Student: The target is the DNA-directed RNA polymerase sigma-70 factor from Actinomycetes.

Target sequence: MASDRRSTGPAGDAAFEECYAAHFHSLTLQLNAYVGNLAEAQDMVQEAFCRALARWDSIAVYADPPAWVRRVAWNLATSGWRRRRTALNFLLRQREEHVAEPNPDRVALTRALATLPATQRRACVLFYIAQLTISEIAEQEGVAEGTVKSWLHRGRTTLAAQLAEARKEPENV

Starting minibinder: MSEEEIIEELKKEIAEIAQKIKKEFPSQEVFVIRAKFLAKSDSIFTLLALLEILEERYEELKKAQ

Computed backbone of the complex, before any changes:
Amino acid sequence: MASDRRSTGPAGDAAFEECYAAHFHSLTLQLNAYVGNLAEAQDMVQEAFCRALARWDSIAVYADPPAWVRRVAWNLATSGWRRRRTALNFLLRQREEHVAEPNPDRVALTRALATLPATQRRACVLFYIAQLTISEIAEQEGVAEGTVKSWLHRGRTTLAAQLAEARKEPENV
Amino acid sequence: MSEEEIIEELKKEIAEIAQKIKKEFPSQEVFVIRAKFLAKSDSIFTLLALLEILEERYEELKKAQ
Repeated sequence: MASDRRSTGPAGDAAFEECYAAHFHSLTLQLNAYVGNLAEAQDMVQEAFCRALARWDSIAVYADPPAWVRRVAWNLATSGWRRRRTALNFLLRQREEHVAEPNPDRVALTRALATLPATQRRACVLFYIAQLTISEIAEQEGVAEGTVKSWLHRGRTTLAAQLAEARKEPENV
Repeated sequence: MSEEEIIEELKKEIAEIAQKIKKEFPSQEVFVIRAKFLAKSDSIFTLLALLEILEERYEELKKAQ
């Protein structure tokens, strides 16, 4: 992937909006593949960008903004944030509804991913969907590279079995 | 209140505090522009989070005077 030249300092509203436009959808797909709820995934990514708003000038100069936002969004997925969101929606009388996935291949993959233990599921989403290297996944997860390799091996084996079973029983909604 | 009415009320509150920050702290104009960009969300959860961030920023700015 070729990198382009860009300003390393704050560039007003354009840099923030450009980062959002470039990454919101892909991060949402990653988190949806992990949590299996599109509205929740969207709220996670939105919350991550809200937190980036508060610190943007520092993030834009010091850190890699897309990676920073990704780390925050994934931390939300593994924290108590989900329970707090569900409770708030209940108090406001909102009903959280799953949006039907229009692509059958994505429904089968999401269903298969849901059968993985959390560590294997995170590793597989980060590797296959987010396209991170094993080193990058190890750094984000705070584990050794060998641990990531083991998670990917086990996860791939289970995914292959689950996707083979999905072919035998067409999806019904 | 309907979900749409709650969303519109939250957007109104966000616009009000964003304008207050802009008027009282002109150096924060870029922050306000970014906040207004995020305020286009139709998620009540997101709008509540954004409102809290704006309120906290306003209080921090007042305290630093």

Tutor: Every structure and outcome here comes from computed predictions, not from measurements of binding.

Student: The first candidate changes binder I33, which touches target D13; F37, which lies against target F16, E17 and Y20; and I53, which meets target C50. What's the predicted binding outcome of I33T, F37Y and I53N?

Tutor: A large reduction, with no reliable bound structure. All three changes add polarity, which probably weakens the binder's hydrophobic face, but their effects can't be separated.

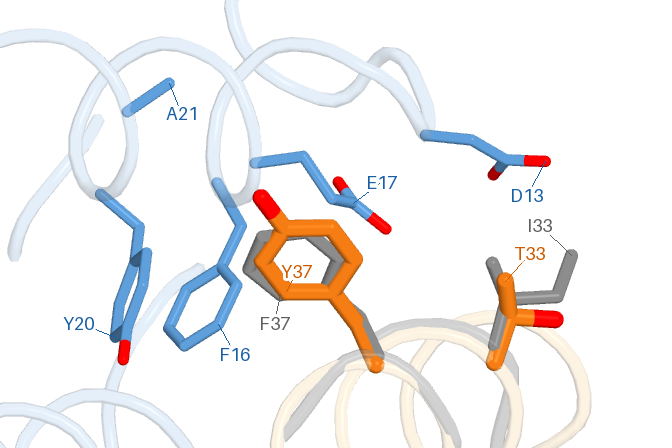
F37Y and I33T, with old side chains in gray, new ones in orange, and target D13, F16, E17 and Y20 in blue. Each close-up shows one of several predicted models, with close polar atoms joined by dashes; a bond that most other predictions lack is treated as absent in the text.

Student: Binder L38 nestles among target F16, Y20, F49, C50 and L53, while F45 rests on target W81, R85 and L88. Would ordering L38P with F45A give me a better binder?

Tutor: No, a far worse one is predicted, with no dependable placement. Proline likely disrupts binder helix 2, and alanine removes most of a contacting side chain. Either could suffice.

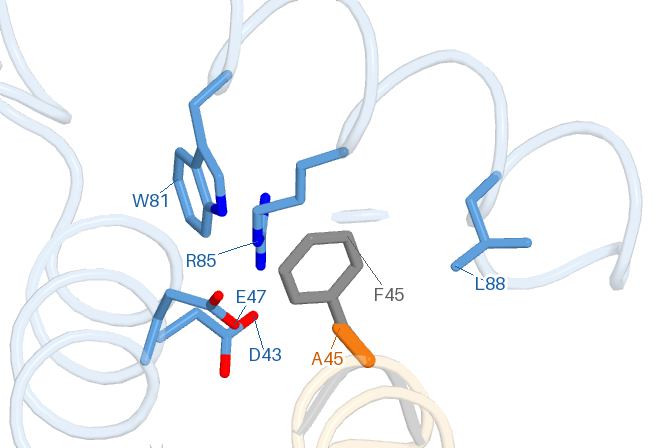
F45A laid onto the earlier design's pose, near target W81, R85 and L88.

Student: Binder R34 lies along target F16, L53 and W56 and forms a salt bridge with D57. Binder I53 touches target C50. With R34N and I53V, would the complex be more or less stable?

Tutor: More stable in the prediction, so this becomes the baseline. N34 keeps only target F16, and V53 meets target L53 and A54. Binder F45 gains target N89, and binder A49 gains target C50. Shorter side chains may let the helices settle better, outweighing the lost salt bridge.

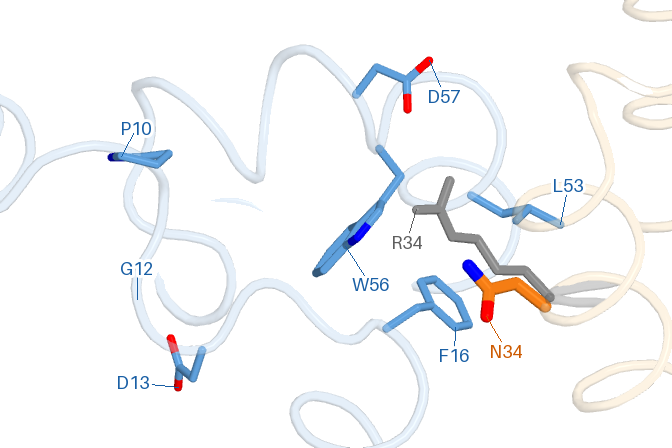
R34N beside target F16, L53, W56 and D57.

Student: Binder F37 touches target F16, E17 and Y20, loop residue D42 has no steady partner, and A49 touches target C50. Do F37I, D42Q and A49R make a better binder?

Tutor: Yes, they're predicted to, and all are carried forward. I37 keeps the same partners, Q42 grazes target Q94, and R49 forms a salt bridge with target E47, despite target R51 nearby. Binder E3 and the I44 backbone gain hydrogen bonds to Q94. The charge pairing plausibly helps, though it isn't tested alone.

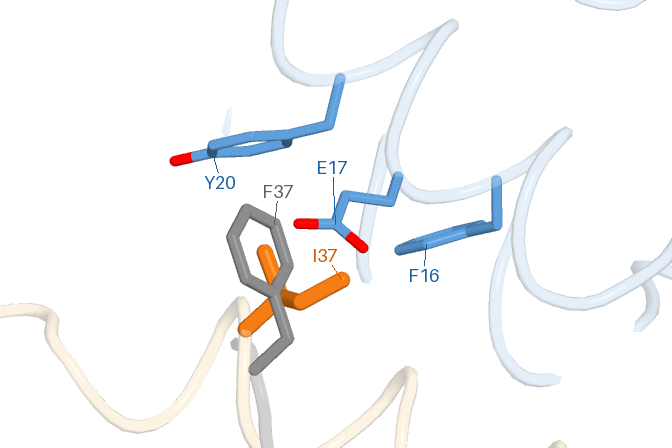
F37I beside target F16, E17 and Y20.

Student: Binder I44 contacts target L92 and Q94, and binder L50 just brushes target C50 and L53. Assume I44Y and L50I are introduced. Is binding predicted to drop?

Tutor: Yes, it's predicted to drop sharply. Y44 keeps L92 but loses Q94, as does binder E3, and I50 brushes only C50. Tyrosine may be too bulky here, or isoleucine's branching may fit poorly in helix 3.

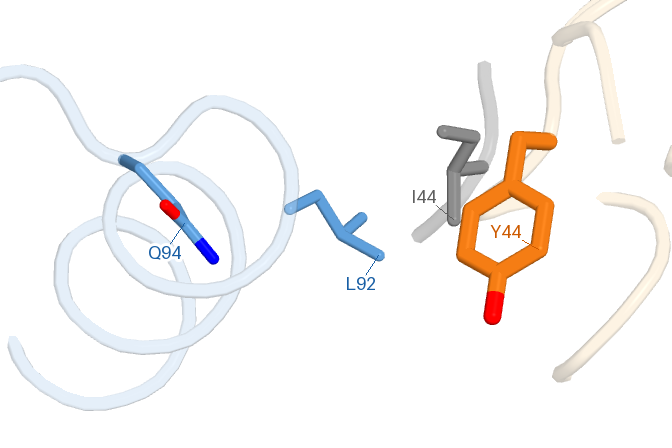
I44Y beside target L92 and Q94.

Student: Binder N34 touches target F16, and F45 sits on target W81, R85 and L88. Would swapping the baseline for the N34R and F45D candidate improve our hit?

Tutor: No, it's a major predicted setback, and the binder finds no convincing position. Arginine at 34 is compatible with the starting complex, so suspicion falls mainly on aspartate, which puts a charge against a largely hydrophobic patch.

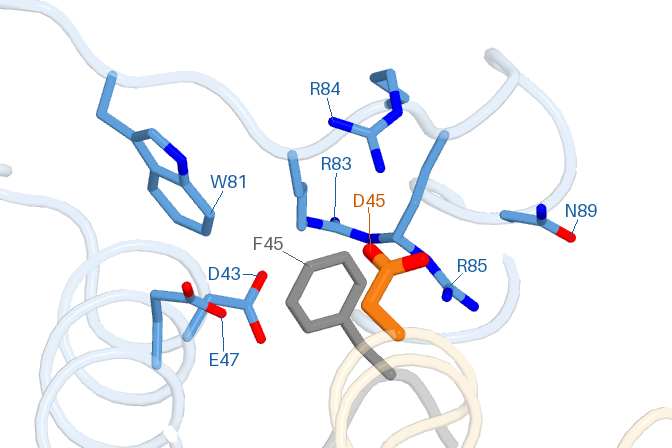
F45D with target D43, E47, W81 and R85.

Student: Binder E3, in helix 1, hydrogen-bonds to target Q94 and the backbone of R95. What's the binding outcome of E3R?

Tutor: No meaningful shift is predicted, so the baseline stays. R3 only skims Q94, and binder T46 loses a hydrogen bond to target D43. The E3 bonds seem dispensable, perhaps because water can replace them.

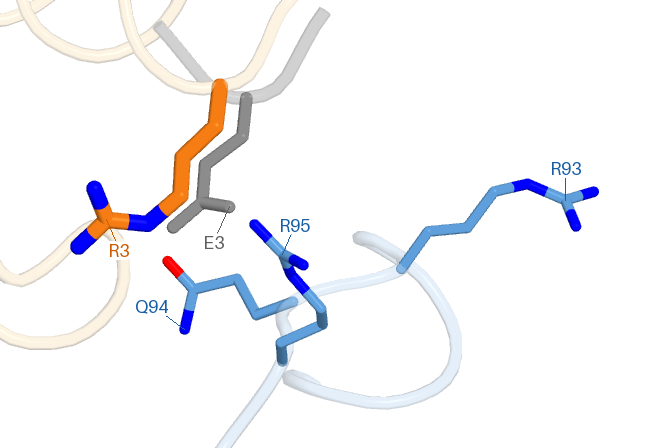
E3R beside target R93, Q94 and R95.

Student: Binder V30 touches target D13, and F45 still covers target W81, R85 and L88. Would ordering V30K with F45V give me a better binder?

Tutor: Yes, a better one is predicted, and it becomes the baseline. K30 grazes target P10, V45 holds R85 and L88, and the binder's Q42 backbone gains a hydrogen bond to target Q94. Valine apparently supplies enough hydrophobic surface, and lysine may suit the acidic surroundings near D13. Neither can take sole credit.

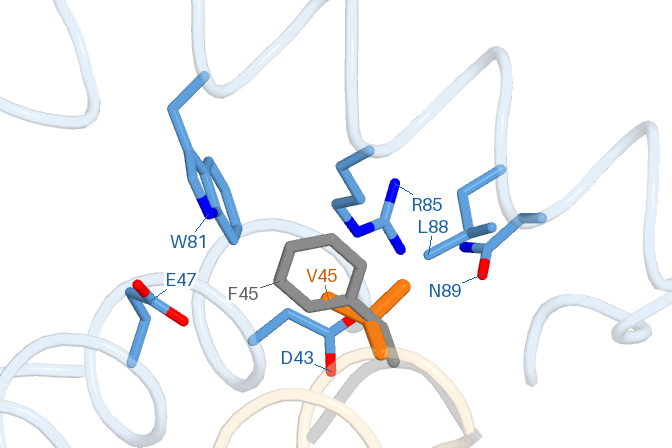
F45V beside target W81, R85 and L88.

Student: Binder L50 makes only glancing contact with target C50 and L53. Does L50W make this a better binder?

Tutor: No, a much worse one by prediction, without a trustworthy bound structure. Light contact needn't mean spare room: the large ring probably crowds the interface or the binder's own core.

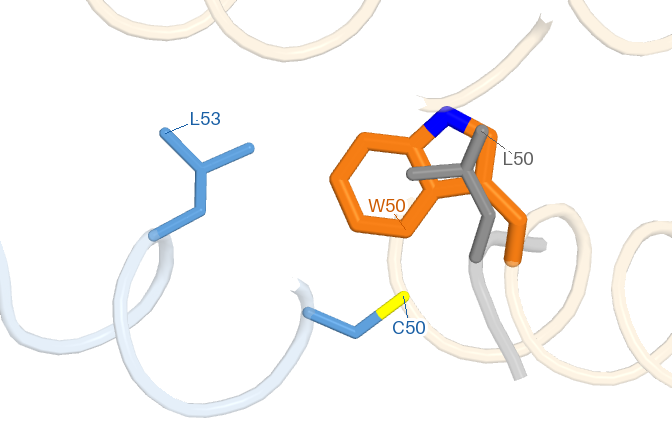
L50W beside target C50 and L53.

Student: Binder K22, in helix 1, has no steady target contact, while I44 meets target L92 and Q94. With K22A and I44V, is binding predicted to drop?

Tutor: No, it's predicted to stay level, and neither change is kept. A22 has no steady contact either, and V44 retains L92 but loses Q94. A small hydrophobic residue seems sufficient, so losing Q94 alone is unlikely to explain the earlier I44Y candidate.

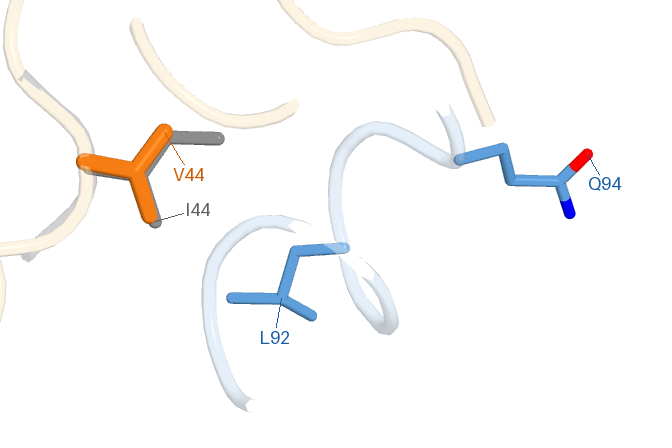
I44V beside target L92 and Q94.

Student: Binder I33, in helix 2, no longer has a steady partner. Would swapping the baseline for I33K improve our hit?

Tutor: No, it's predicted to be a lateral change, so I33 stays. K33 scarcely reaches target E17 and forms no salt bridge, which suggests a tolerant position at the rim.

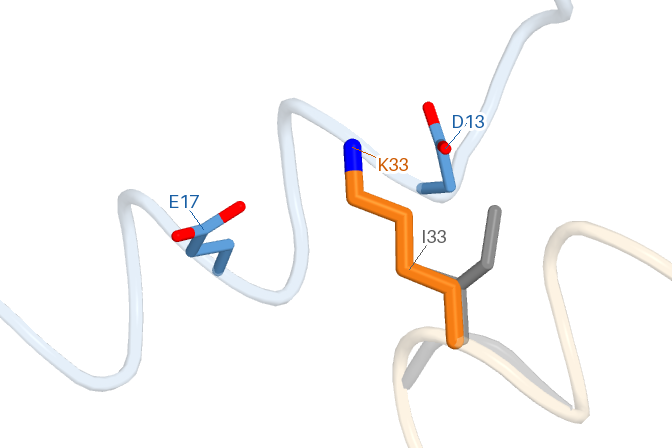
I33K beside target D13 and E17.

Student: Binder F31 leans on target L53, and I37 on target E17 and Y20. What's the binding outcome of F31Y with I37V?

Tutor: A large predicted reduction. Both keep their partners, with Y31 adding target A54 and V37 adding target F16, while binder E3 and Q42 lose some contacts around target Q94 and R95. The contacts don't clearly explain so large a loss.

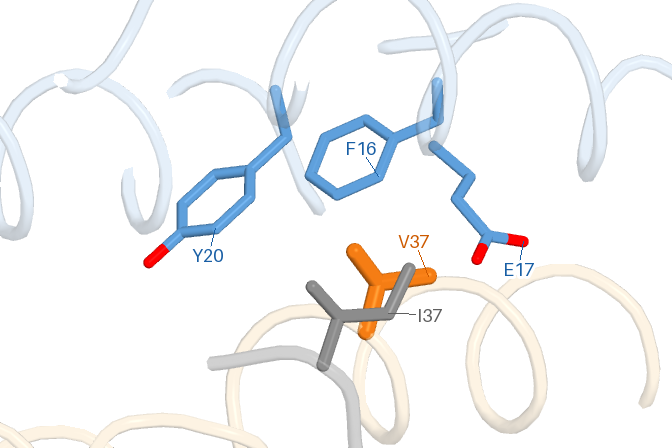
I37V beside target F16, E17 and Y20.

Student: Binder F31 touches target L53, and L38 sits among target F16, Y20, F49, C50 and L53. With F31I and L38V, would the complex be more or less stable?

Tutor: Far less stable as modelled, with no reliable placement. Valine probably can't reach as deeply into that hydrophobic pocket, though losing the ring at 31 may also matter.

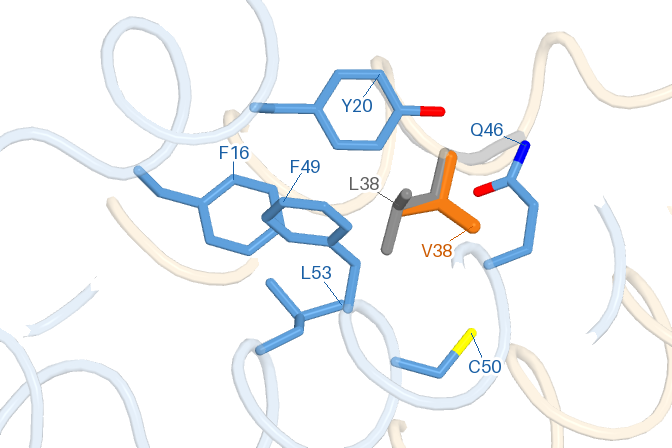
L38V among target F16, Y20, F49, C50 and L53.

Student: Binder L48, in helix 3, touches target L88. Would ordering L48K give me a better binder?

Tutor: Yes, a better one is predicted, and it becomes the baseline. K48 keeps L88 and also reaches target L92. Its long carbon chain can probably lie across both leucines while the charged tip stays in water.

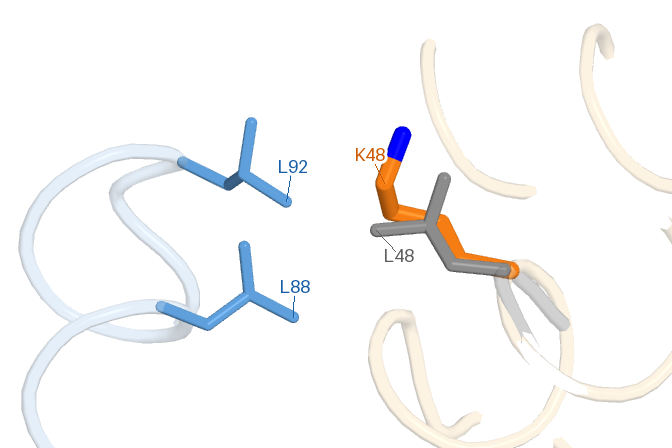
L48K beside target L88 and L92.

Student: Binder K30 now has no steady target contact. If K30L goes in, is the complex more or less stable?

Tutor: Much less stable, according to the prediction. L30 touches target D13, while binder E3 loses target Q94 and R95. Since E3R is tolerated, those losses are a weak explanation. More likely, lysine suits this acidic edge better than a hydrophobic residue does.

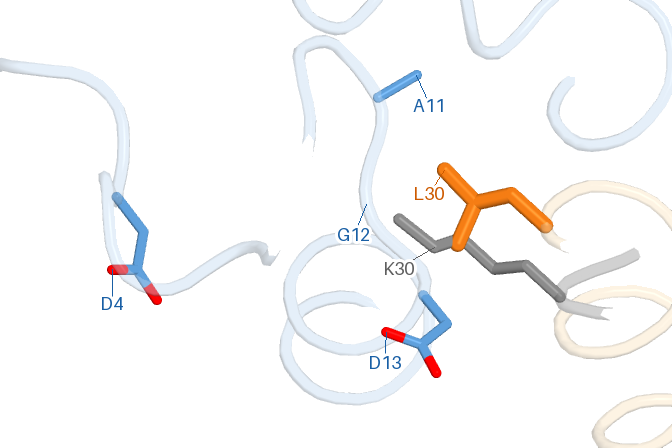
K30L near target D4, A11, G12 and D13.

Student: Binder S41 hydrogen-bonds to target Q46, L50 skims target C50 and L53, and R57 hydrogen-bonds to the backbone of target A54. Do S41K, L50F and R57T make a better binder?

Tutor: No, a far worse one is predicted, with no credible bound arrangement. Phenylalanine may crowd position 50, as tryptophan seems to, but the other changes also put hydrogen bonds at risk.

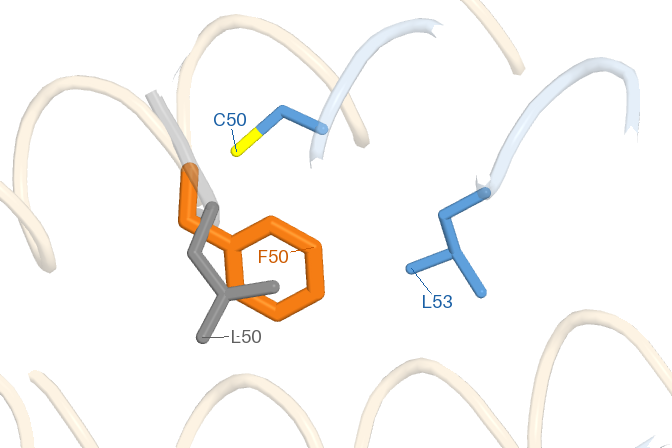
L50F beside target C50 and L53.

Student: Which design is best overall?

Tutor: The one carrying V30K, R34N, F37I, D42Q, F45V, L48K, A49R and I53V. It's predicted to bind far better than the start, with a confidently modelled interface.

Final sequence: MSEEEIIEELKKEIAEIAQKIKKEFPSQEKFVINAKILAKSQSIVTLKRLLEVLEERYEELKKAQ

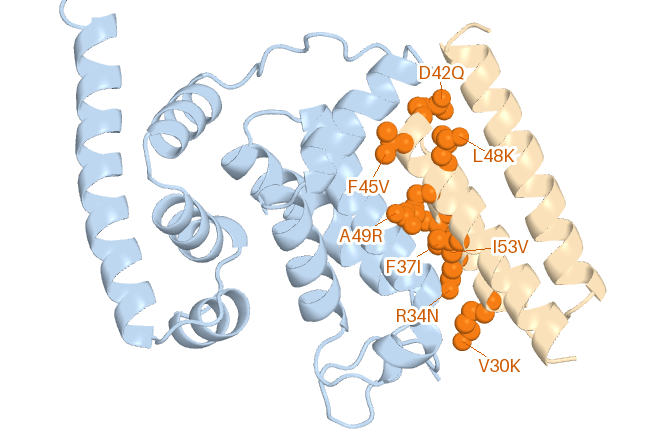
The final complex, with the target in pale blue, the binder in pale orange, and side chains that differ from the start as orange spheres.

Student: What does this target want from a binder?

Tutor: The predictions favor a closely fitted hydrophobic center. Binder L38 fills the pocket of target F16, Y20, F49, C50 and L53, flanked by binder F31, I37 and the compact N34 and V53. A second patch, target W81, R85, L88 and L92, suits modest hydrophobic side chains at binder 44 and 45, with lysine at 48.

Around these, the favored design pairs binder R49 with target E47, binder S41 and T46 with target Q46, binder S43 with target D43, and binder R57 with the target's A54 backbone. Binder positions 3, 22 and 33 appear tolerant.

In the binder, the predictions argue most directly against leucine at 30 and tryptophan at 50. From combined changes, they also suggest keeping F31, L38 and L50, and avoiding a bulky ring at 44 or an acid at 45.